# Tuning a nanobody against a bacterial RNA pyrophosphohydrolase

The target is a bacterial RNA pyrophosphohydrolase.

Target sequence: MVARPLEAVSRVNELTMGSLMEKPYRPCVVAVIQNEEGLLLAGERADLTGSWQLPQGGIDPGETATVAVLRELHEEIGTSKLSILKHHAEWIRYNFPPEFAKGRMAEWAGQEQQWFLMKFDPGEVAHLELSEGEFSSLKWISPRELLEGIVHWKREAYQIGLSTFGLL

Starting nanobody: EVQLVESGGGLVQPGGSLRLSCAASGFTGRLGKMSWVRQAPGKGLEWIGRIRRSGSTNYNPSLQSLVTISRDNSKNTLYLQMNSLRAEDTATYYCARDFSNDGPGSSYWGQGTTVTVSS

Co-folded model of the target and the binder:
């Protein structure tokens, strides 16, 4: 089953003495929202000024990846009125850097992500004022510029994810 | 600039109840999705649950019969009600903004409030 409790407790309970050196990966989704000009919607993290990334988030217990990506978009950009054009269901992983050893991410090795290529439904736009506040601002950015600007530990995952949709 | 201040911890007997509070200040806009986590001495972090601005919640299945998360948006405060407490619930309890993102920019939520369940 893909559905896991969020972030920490049930993953620890699955480990045995013999496997304590292996941490699980957090199951997540990523949304590649493309406009007619071929640009991608990126958000500036409210918790890290200057850090731009694609909308993304964890898959809740009992949730399919398709439901999760739409829920995450509602939470992050204030709307789920988007159409899925492609779904890359194979997991793309990245490892967390060592500074994540503290806090709520300490139980995870990194993320494993299913990627979605999407577009807004006709006439729809993002509504940050209706979101949960994870992004402080949004912009349309080229795939290459996004890849060059993403934090280094996510770059290989972004290269794979964007390439799978033919965007690089 | 964002401050999250947990309070309400203390010593409680097994079987007892406790309500923790988390007051948020220093943010711009509306306070969004929030979580409670805990860390028992010598253990890793354990996620308790989250609450959205709407009031809807998700809980760690292993804890959901013991806890209730609520919020008062007019006061930017969230609450964790814990019942039927046991010695294994002894921990430092933290609230945090529940960003779906990861990384060093996730706020570390302060020093927490300590709950000791003594038998």
């Amino acid at each position: 089953m893909v559905a896991r409790p969020l972030e920490a407790v049930s993953r620890v309970n699955e480990l045995t003495m013999g496997s304590l050196m292996e941490k699980p990966y957090r199951p997540c989704v990523v949304a590649v929202i493309q406009n007619e000009e071929g640009l991608l919607l990126a958000g500036e993290r409210a918790d890290l000024t200057g850090s731009w990334q694609l909308p993304q988030g964890g898959i809740d217990p009992g949730e399919t990846a398709t439901v999760a990506v739409l829920r995450e978009l509602h939470e992050e950009i204030g709307t789920s009125k988007l159409s899925i054009l492609k779904h890359h269901a194979e997991w793309i992983r990245y490892n967390f850097p060592p500074e994540f050893a503290k806090g709520r991410m300490a139980e995870w090795a990194g993320q494993e992500q299913q990627w979605f290529l999407m577009k807004f439904d006709p006439g729809e736009v993002a509504h940050l004022e209706l979101s949960e506040g994870e992004f402080s601002s949004l912009k349309w950015i080229s795939p290459r510029e996004l890849l060059e600007g993403i934090v280094h530990w996510k770059r290989e995952a972004y290269q794979i994810g964007l390439s799978t949709f033919g965007l690089l | 600039e964002v401050q999250l201040v947990e309070s309400g911890g203390g010593l409680v007997q097994p079987g007892g109840s406790l309500r923790l509070s988390c007051a948020a200040s220093g943010f711009t806009g509306r306070l969004g999705k929030m979580s409670w986590v805990r860390q028992a001495p010598g253990k890793g972090l354990e996620w308790i649950g989250r609450i959205r601005r709407s009031g809807s919640t998700n809980y760690n299945p292993s804890l959901q019969s013991l806890v209730t998360i609520s919020r008062d948006n007019s006061k930017n405060t969230l609450y964790l009600q814990m019942n039927s407490l046991r010695a294994e619930d002894t921990a430092t309890y933290y609230c945090a903004r529940d960003f779906s993102n990861d990384g060093p920019g996730s706020s570390y939520w302060g020093q927490g409030t300590t709950v000791t369940v003594s038998s």

The target site combines acidic residues (D47, D60, E72, E75, E132, E134), basic ones (R26, R45, R104, K154) and a nonpolar group (F96, F100, M105).

Every structure and binding outcome here is computed, not measured. Numbering runs sequentially along each chain, without an antibody scheme. Residues belong to the binder unless assigned to the target, and each mutant is made from the running best.

## F99→P/S106→M

Problem: In CDR3, F99 rests against target D47 and E134, and the S106 backbone hydrogen-bonds to target D47. After F99→P/S106→M, is binding more or less avid?

Solution: Less avid, the prediction suggests, so the start remains the running best. The pose shifts, P99 only grazes the target and M106 finds no steady partner. Either substitution could be responsible.

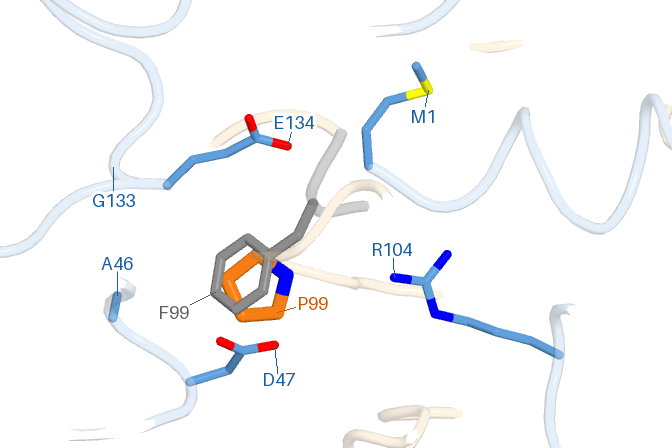
F99→P near target D47 and E134, with the old side chain gray, the new one orange and target residues blue. In every panel, a dashed line is a polar contact in that particular model; the discussion ignores those that don't recur across predictions.

## K33→R

Problem: K33 in CDR1 forms salt bridges with target E75 and E134 and contacts target E132. How would K33→R change engagement?

Solution: Predicted engagement is about unchanged, and lysine stays. R33 bridges only to target E75, while R53 and R97 gain hydrogen bonds to the target backbone, perhaps compensating.

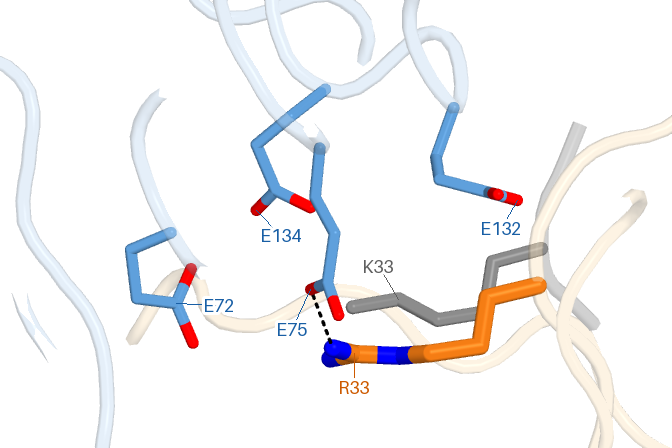
K33→R among target E72, E75, E132 and E134.

## F99→Q

Problem: F99→Q replaces the ring lying against target D47 and E134 with a polar amide. Does this mutant bind more tightly or more loosely than the running best?

Solution: More loosely, as modelled, so it is dropped. The Q99 backbone hydrogen-bonds to target R104, but the binder moves and R50 loses its salt bridge to target D60, a plausible cost.

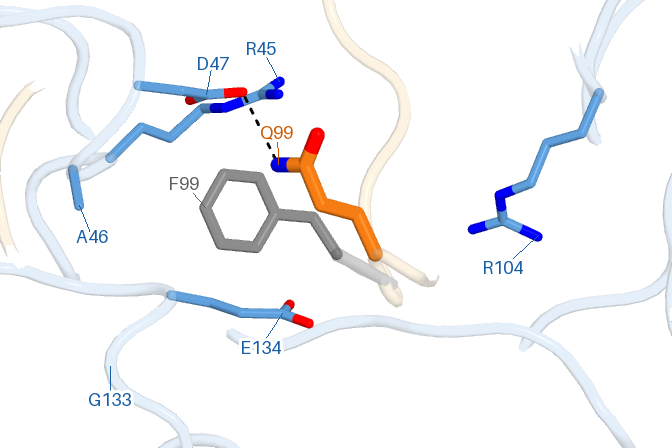
F99→Q near target D47, R104 and E134.

## R52→A/D102→G

Problem: R52 in CDR2 pairs with target D60 and E75. D102 in CDR3 pairs with target K154 and contacts target R45, F96 and M105. After R52→A/D102→G, is binding more or less avid?

Solution: Less avid, by prediction, and the pair is discarded. No reliable pose emerges. Removing charged partners from both loops probably hurts, though their shares cannot be separated.

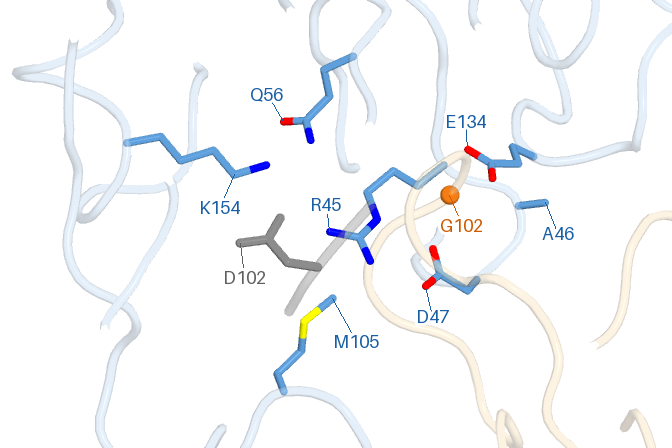
D102→G, laid onto the earlier pose, near target R45, M105 and K154.

## P104→R/G105→R

Problem: In CDR3, P104 leans on target F100, and G105 brushes target R45, D47 and L48. How would P104→R/G105→R change engagement?

Solution: It weakens predicted engagement and is not kept. The binder cannot be placed with confidence. Bulky cations may crowd the loop or disturb a turn that proline and glycine support.

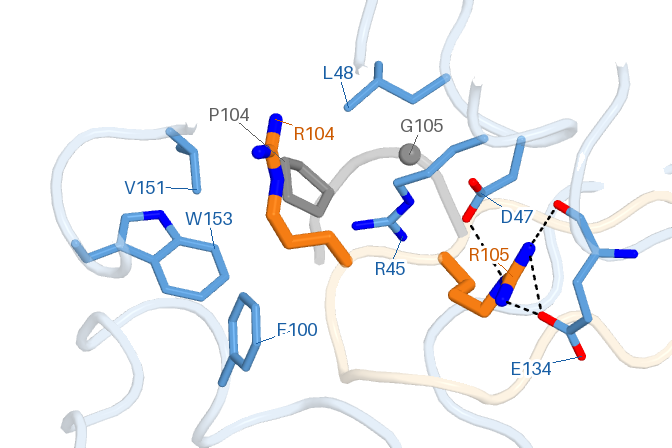
P104→R/G105→R near target R45, D47 and F100.

## R30→V

Problem: R30 in CDR1 lies against target E129 and hydrogen-bonds to its backbone. Does the R30→V mutant bind more tightly or more loosely?

Solution: Neither; it is predicted to bind about as well, and arginine stays. V30 makes no lasting contact, while R53 settles against target E132. The original contact appears dispensable.

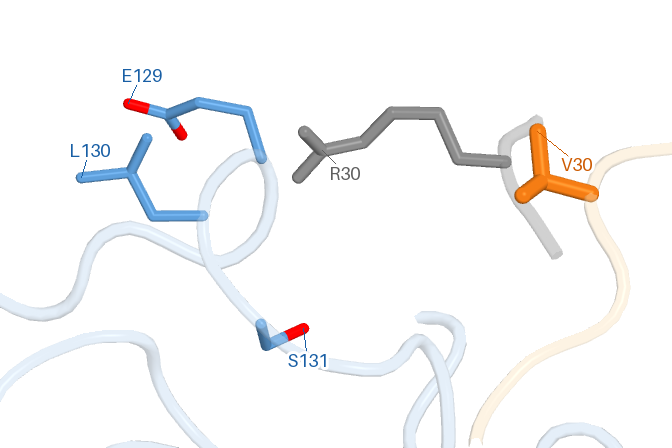
R30→V near target E129, L130 and S131.

## F99→V

Problem: F99→V shrinks the CDR3 side chain touching target D47 and E134. Is binding then more or less avid?

Solution: Apparently neither; computed binding looks unchanged, and phenylalanine stays. V99 only skims target R26 and E134, suggesting that the aromatic ring itself is not essential.

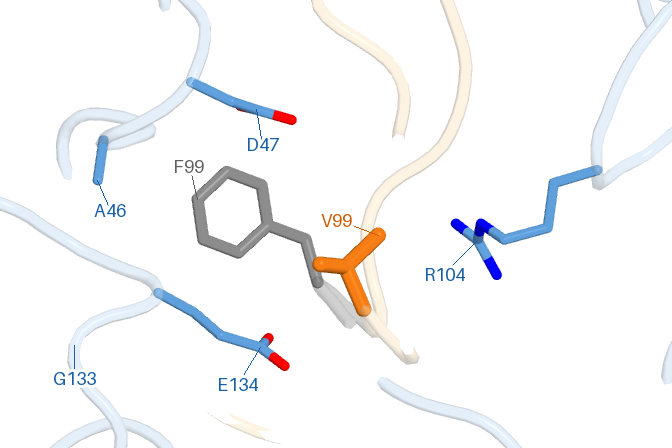
F99→V near target D47, G133 and E134.

## R52→F/S106→R

Problem: R52 forms salt bridges with target D60 and E75, and the S106 backbone bonds to target D47. How would R52→F/S106→R change engagement?

Solution: Modelled engagement weakens, and the pair is dropped. There is no dependable pose to inspect. Phenylalanine cannot replace arginine's charge beside those acids, a possible cause, but S106→R may contribute.

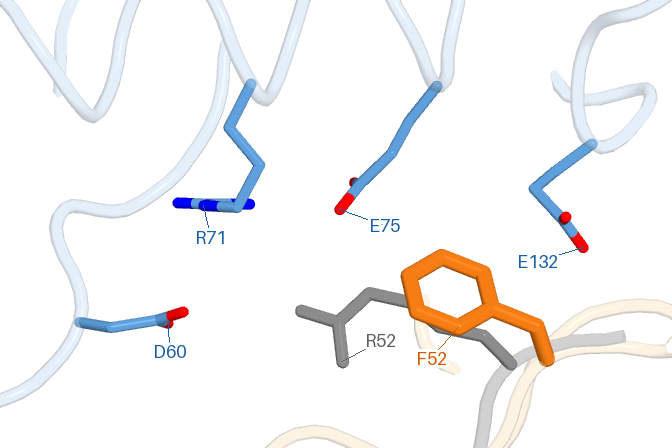
R52→F near target D60, R71 and E75.

## S100→I/G103→R

Problem: In CDR3, S100 hydrogen-bonds to target R26, E72 and E134, while G103 grazes target F100. Does S100→I/G103→R bind more tightly or more loosely than the running best?

Solution: More loosely in the prediction, so neither is kept. Both new side chains meet target R45, and I100 also touches target E134. These contacts may not repay the loss of serine's hydroxyl, although this mutant isolates neither substitution.

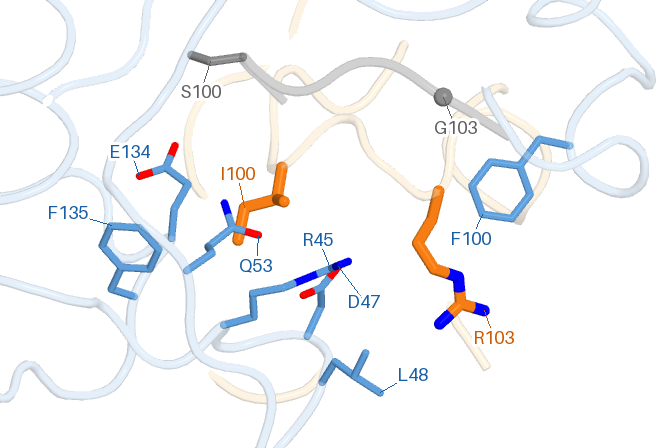
S100→I/G103→R near target R45, F100 and E134, with the old binder laid onto the new pose.

## G32→L

Problem: G32 in CDR1 scarcely reaches target E132. After G32→L, is binding more or less avid?

Solution: More avid, the prediction suggests, and this becomes the running best. L32 presses against target E132. In the shifted pose R53 does too, and gains hydrogen bonds to the backbone of target L130 and S131. A closer fit here probably outweighs the contacts lost by L45 and N101.

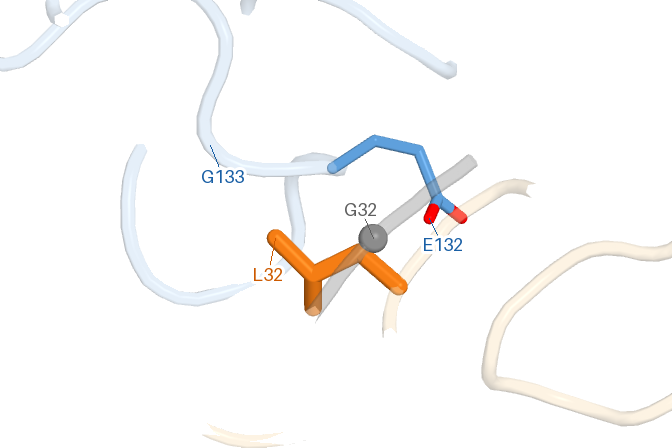
G32→L beside target E132 and G133.

## D98→E

Problem: With L32 carried forward, D98 in CDR3 lightly touches target E134. How would D98→E change engagement?

Solution: It leaves predicted engagement much the same, so aspartate stays. E98 also just brushes target E134; the same charge on a longer arm seems to add little.

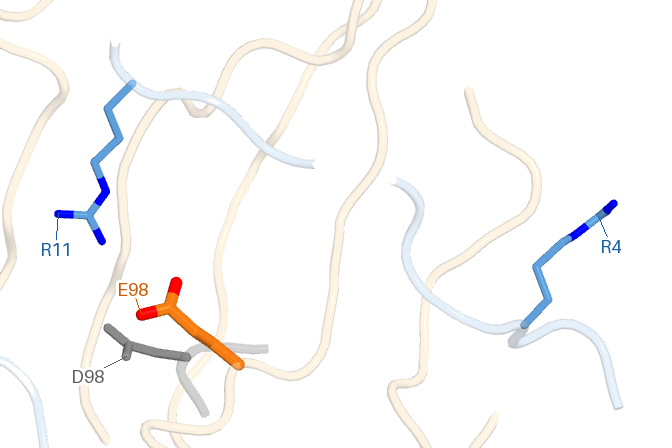
D98→E with target R4 and R11.

## F99→P

Problem: F99 still rests on target D47 and E134. With F99→P as the only change to the running best, is binding tighter or looser?

Solution: Looser, as computed, and proline is dropped. P99 contacts target R26, but the pose shifts and L32 and K33 lose their hold on target E132. Since valine is tolerated earlier, proline's constrained backbone is a likelier cause than the missing aromatic ring.

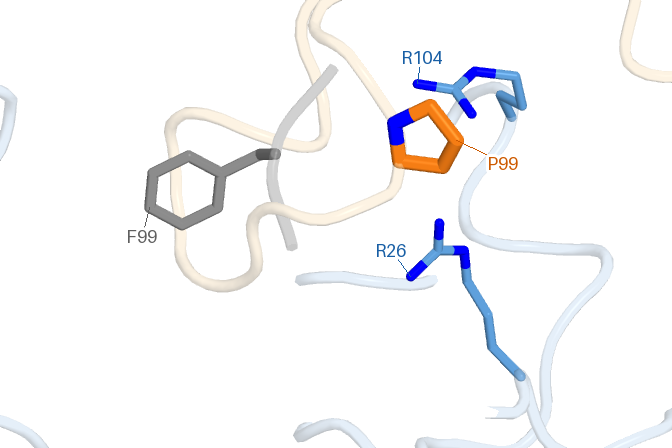
F99→P near target R26 and R104, with the old binder laid onto the new pose.

## N58→R/S100→T

Problem: N58 in CDR2 grazes target D60, and S100 bonds to target R26, E72 and E134. After N58→R/S100→T, is binding more or less avid?

Solution: Far less avid, by prediction, and both are discarded. R58 merely brushes target I59 and P61. T100 trades serine's network for a backbone bond to target R104, and K33 loses its bridge to target E75. Threonine's extra methyl may fit poorly, but R58 could share the blame.

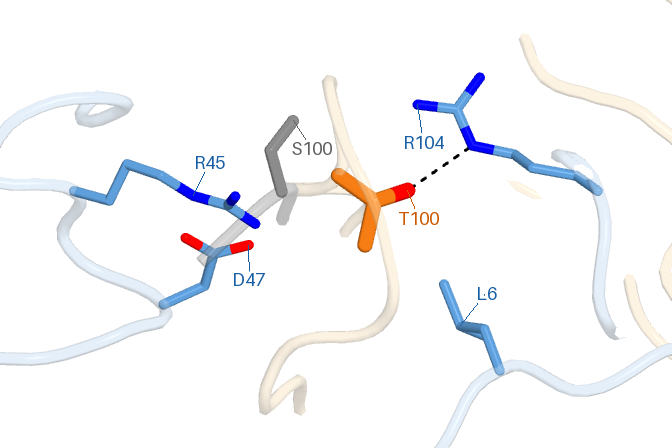
S100→T near target R45, D47 and R104, with the old binder laid onto the new pose.

## R53→L

Problem: R53 in CDR2 hydrogen-bonds to the backbone of target E129, L130 and S131 and lies against target L130 and E132. How would R53→L change engagement?

Solution: It weakens modelled engagement, so arginine stays. L53 retains only a bond from its backbone to target E132, and L32 loses its packing there. Leucine's side chain cannot donate hydrogen bonds, which probably releases this stretch of the target.

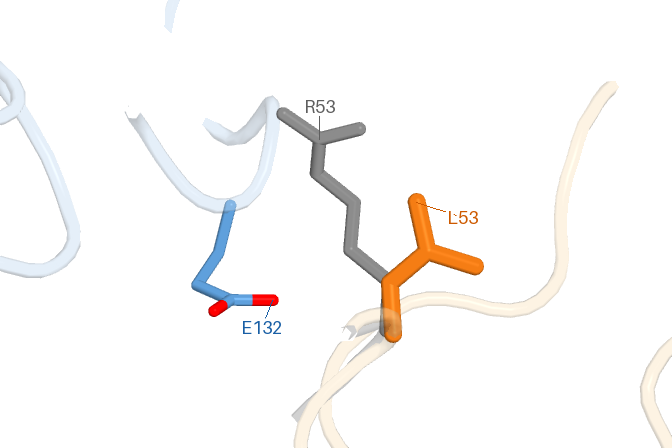
R53→L beside target E132, with the old binder laid onto the new pose.

## S100→T/D102→F

Problem: S100 bonds to target R26, E72 and E134. D102 now pairs with target R45 and K154 and contacts target Y94, F96 and M105. Does S100→T/D102→F bind more tightly or more loosely?

Solution: More loosely, the prediction says, and the running best stands. T100 keeps only the backbone bond to target R26. F102 lies among largely polar target residues, including R45, Q53 and E76. Such packing may be a poor exchange for salt bridges, though neither substitution is isolated.

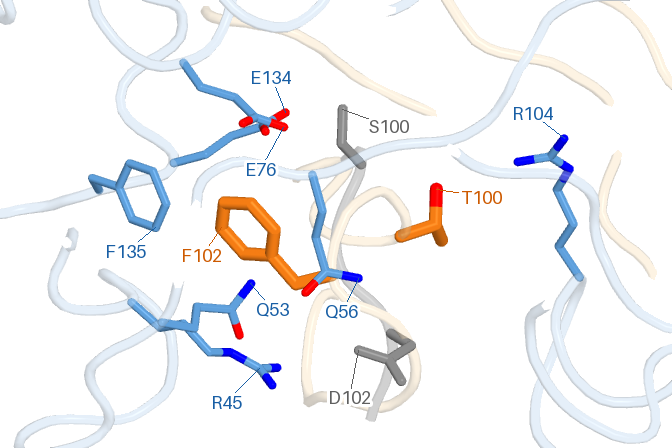
S100→T/D102→F near target R45, Q53, E76 and E134.

## G105→T

Problem: G105 in CDR3 makes glancing contact with target D47. After G105→T, is binding more or less avid?

Solution: Apparently neither; predicted binding holds level, and glycine stays. T105 hydrogen-bonds to target D47 and R104, while P104 loses a backbone bond to target R45. The contacts do not clearly explain the lack of gain.

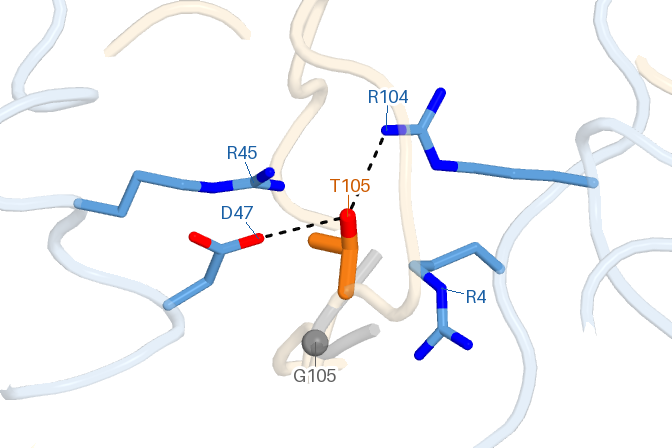
G105→T near target R45, D47 and R104.

## S100→I

Problem: S100 bonds to target E72 and E134 through its hydroxyl, and to target R26 and E134 through its backbone. How would S100→I alone change engagement?

Solution: It greatly weakens predicted engagement, and serine stays. No trustworthy pose results. A bulky, nonpolar side chain probably cannot fit among these carboxylates or satisfy them.

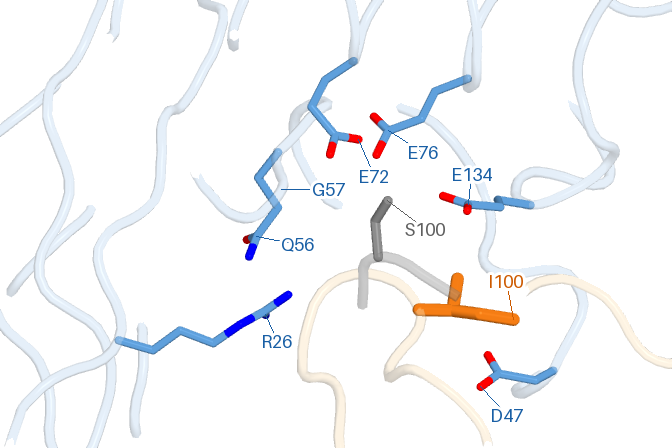
S100→I near target R26, E72, E76 and E134.

## D98→I/S107→E

Problem: In CDR3, D98 skims target E134, and S107 brushes target V2, A3 and R4. Does D98→I/S107→E bind more tightly or more loosely than the running best?

Solution: Far more tightly, as predicted, and both are kept. E107 forms a salt bridge with target R104, D102 gains bridges to target R26 and R104, and I98 makes little contact. The new charge pairs may help, as may removing an acid near target E134; neither substitution earns the credit alone.

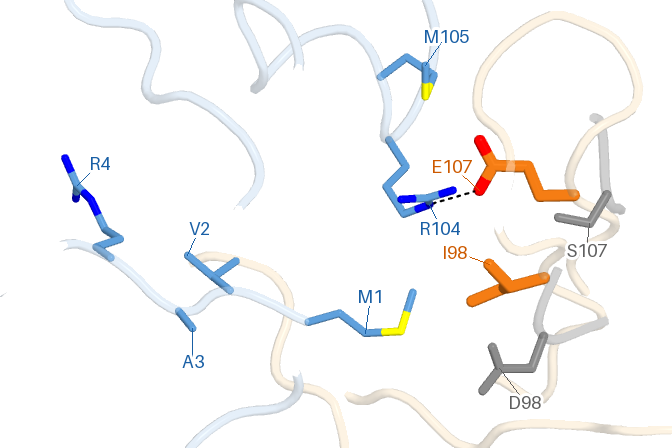
D98→I/S107→E near target V2, A3, R4 and R104.

## G32→L/D98→I/S107→E

The overall best carries these three substitutions. It is predicted to bind far better than the start, with moderate confidence in the modelled interface.

Final nanobody: EVQLVESGGGLVQPGGSLRLSCAASGFTGRLLKMSWVRQAPGKGLEWIGRIRRSGSTNYNPSLQSLVTISRDNSKNTLYLQMNSLRAEDTATYYCARIFSNDGPGSEYWGQGTTVTVSS

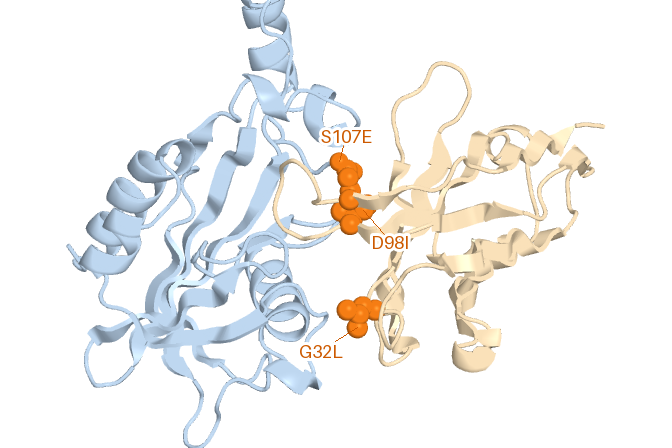
The final complex, with the target pale blue, the binder pale orange and the G32→L/D98→I/S107→E side chains as orange spheres.

## What this target wants from a binder

The predictions favor a CDR3 with a small hydrogen-bonding serine at 100, facing target E72, E76 and E134. Beside it, polar N101 meets target Q53 and Q56, acidic D102 pairs with target R26 and R104, and P104 rests on target F100. Nonpolar I98 and acidic E107 are favored as a pair. Position 99 accepts nonpolar phenylalanine or valine.

In CDR1 and CDR2, the favored design has leucine at 32 and sets basic K33, R50 and R52 against the target's D60, E75 and E134. Arginine at 53 supplies hydrogen bonds to the backbone of target E129 and S131.

The predictions disfavor isoleucine at 100, proline or glutamine at 99, and leucine at 53. Threonine at 100, removing the charge at 52 or 102, and arginines at 104 and 105 also look risky, though that evidence comes only from paired substitutions.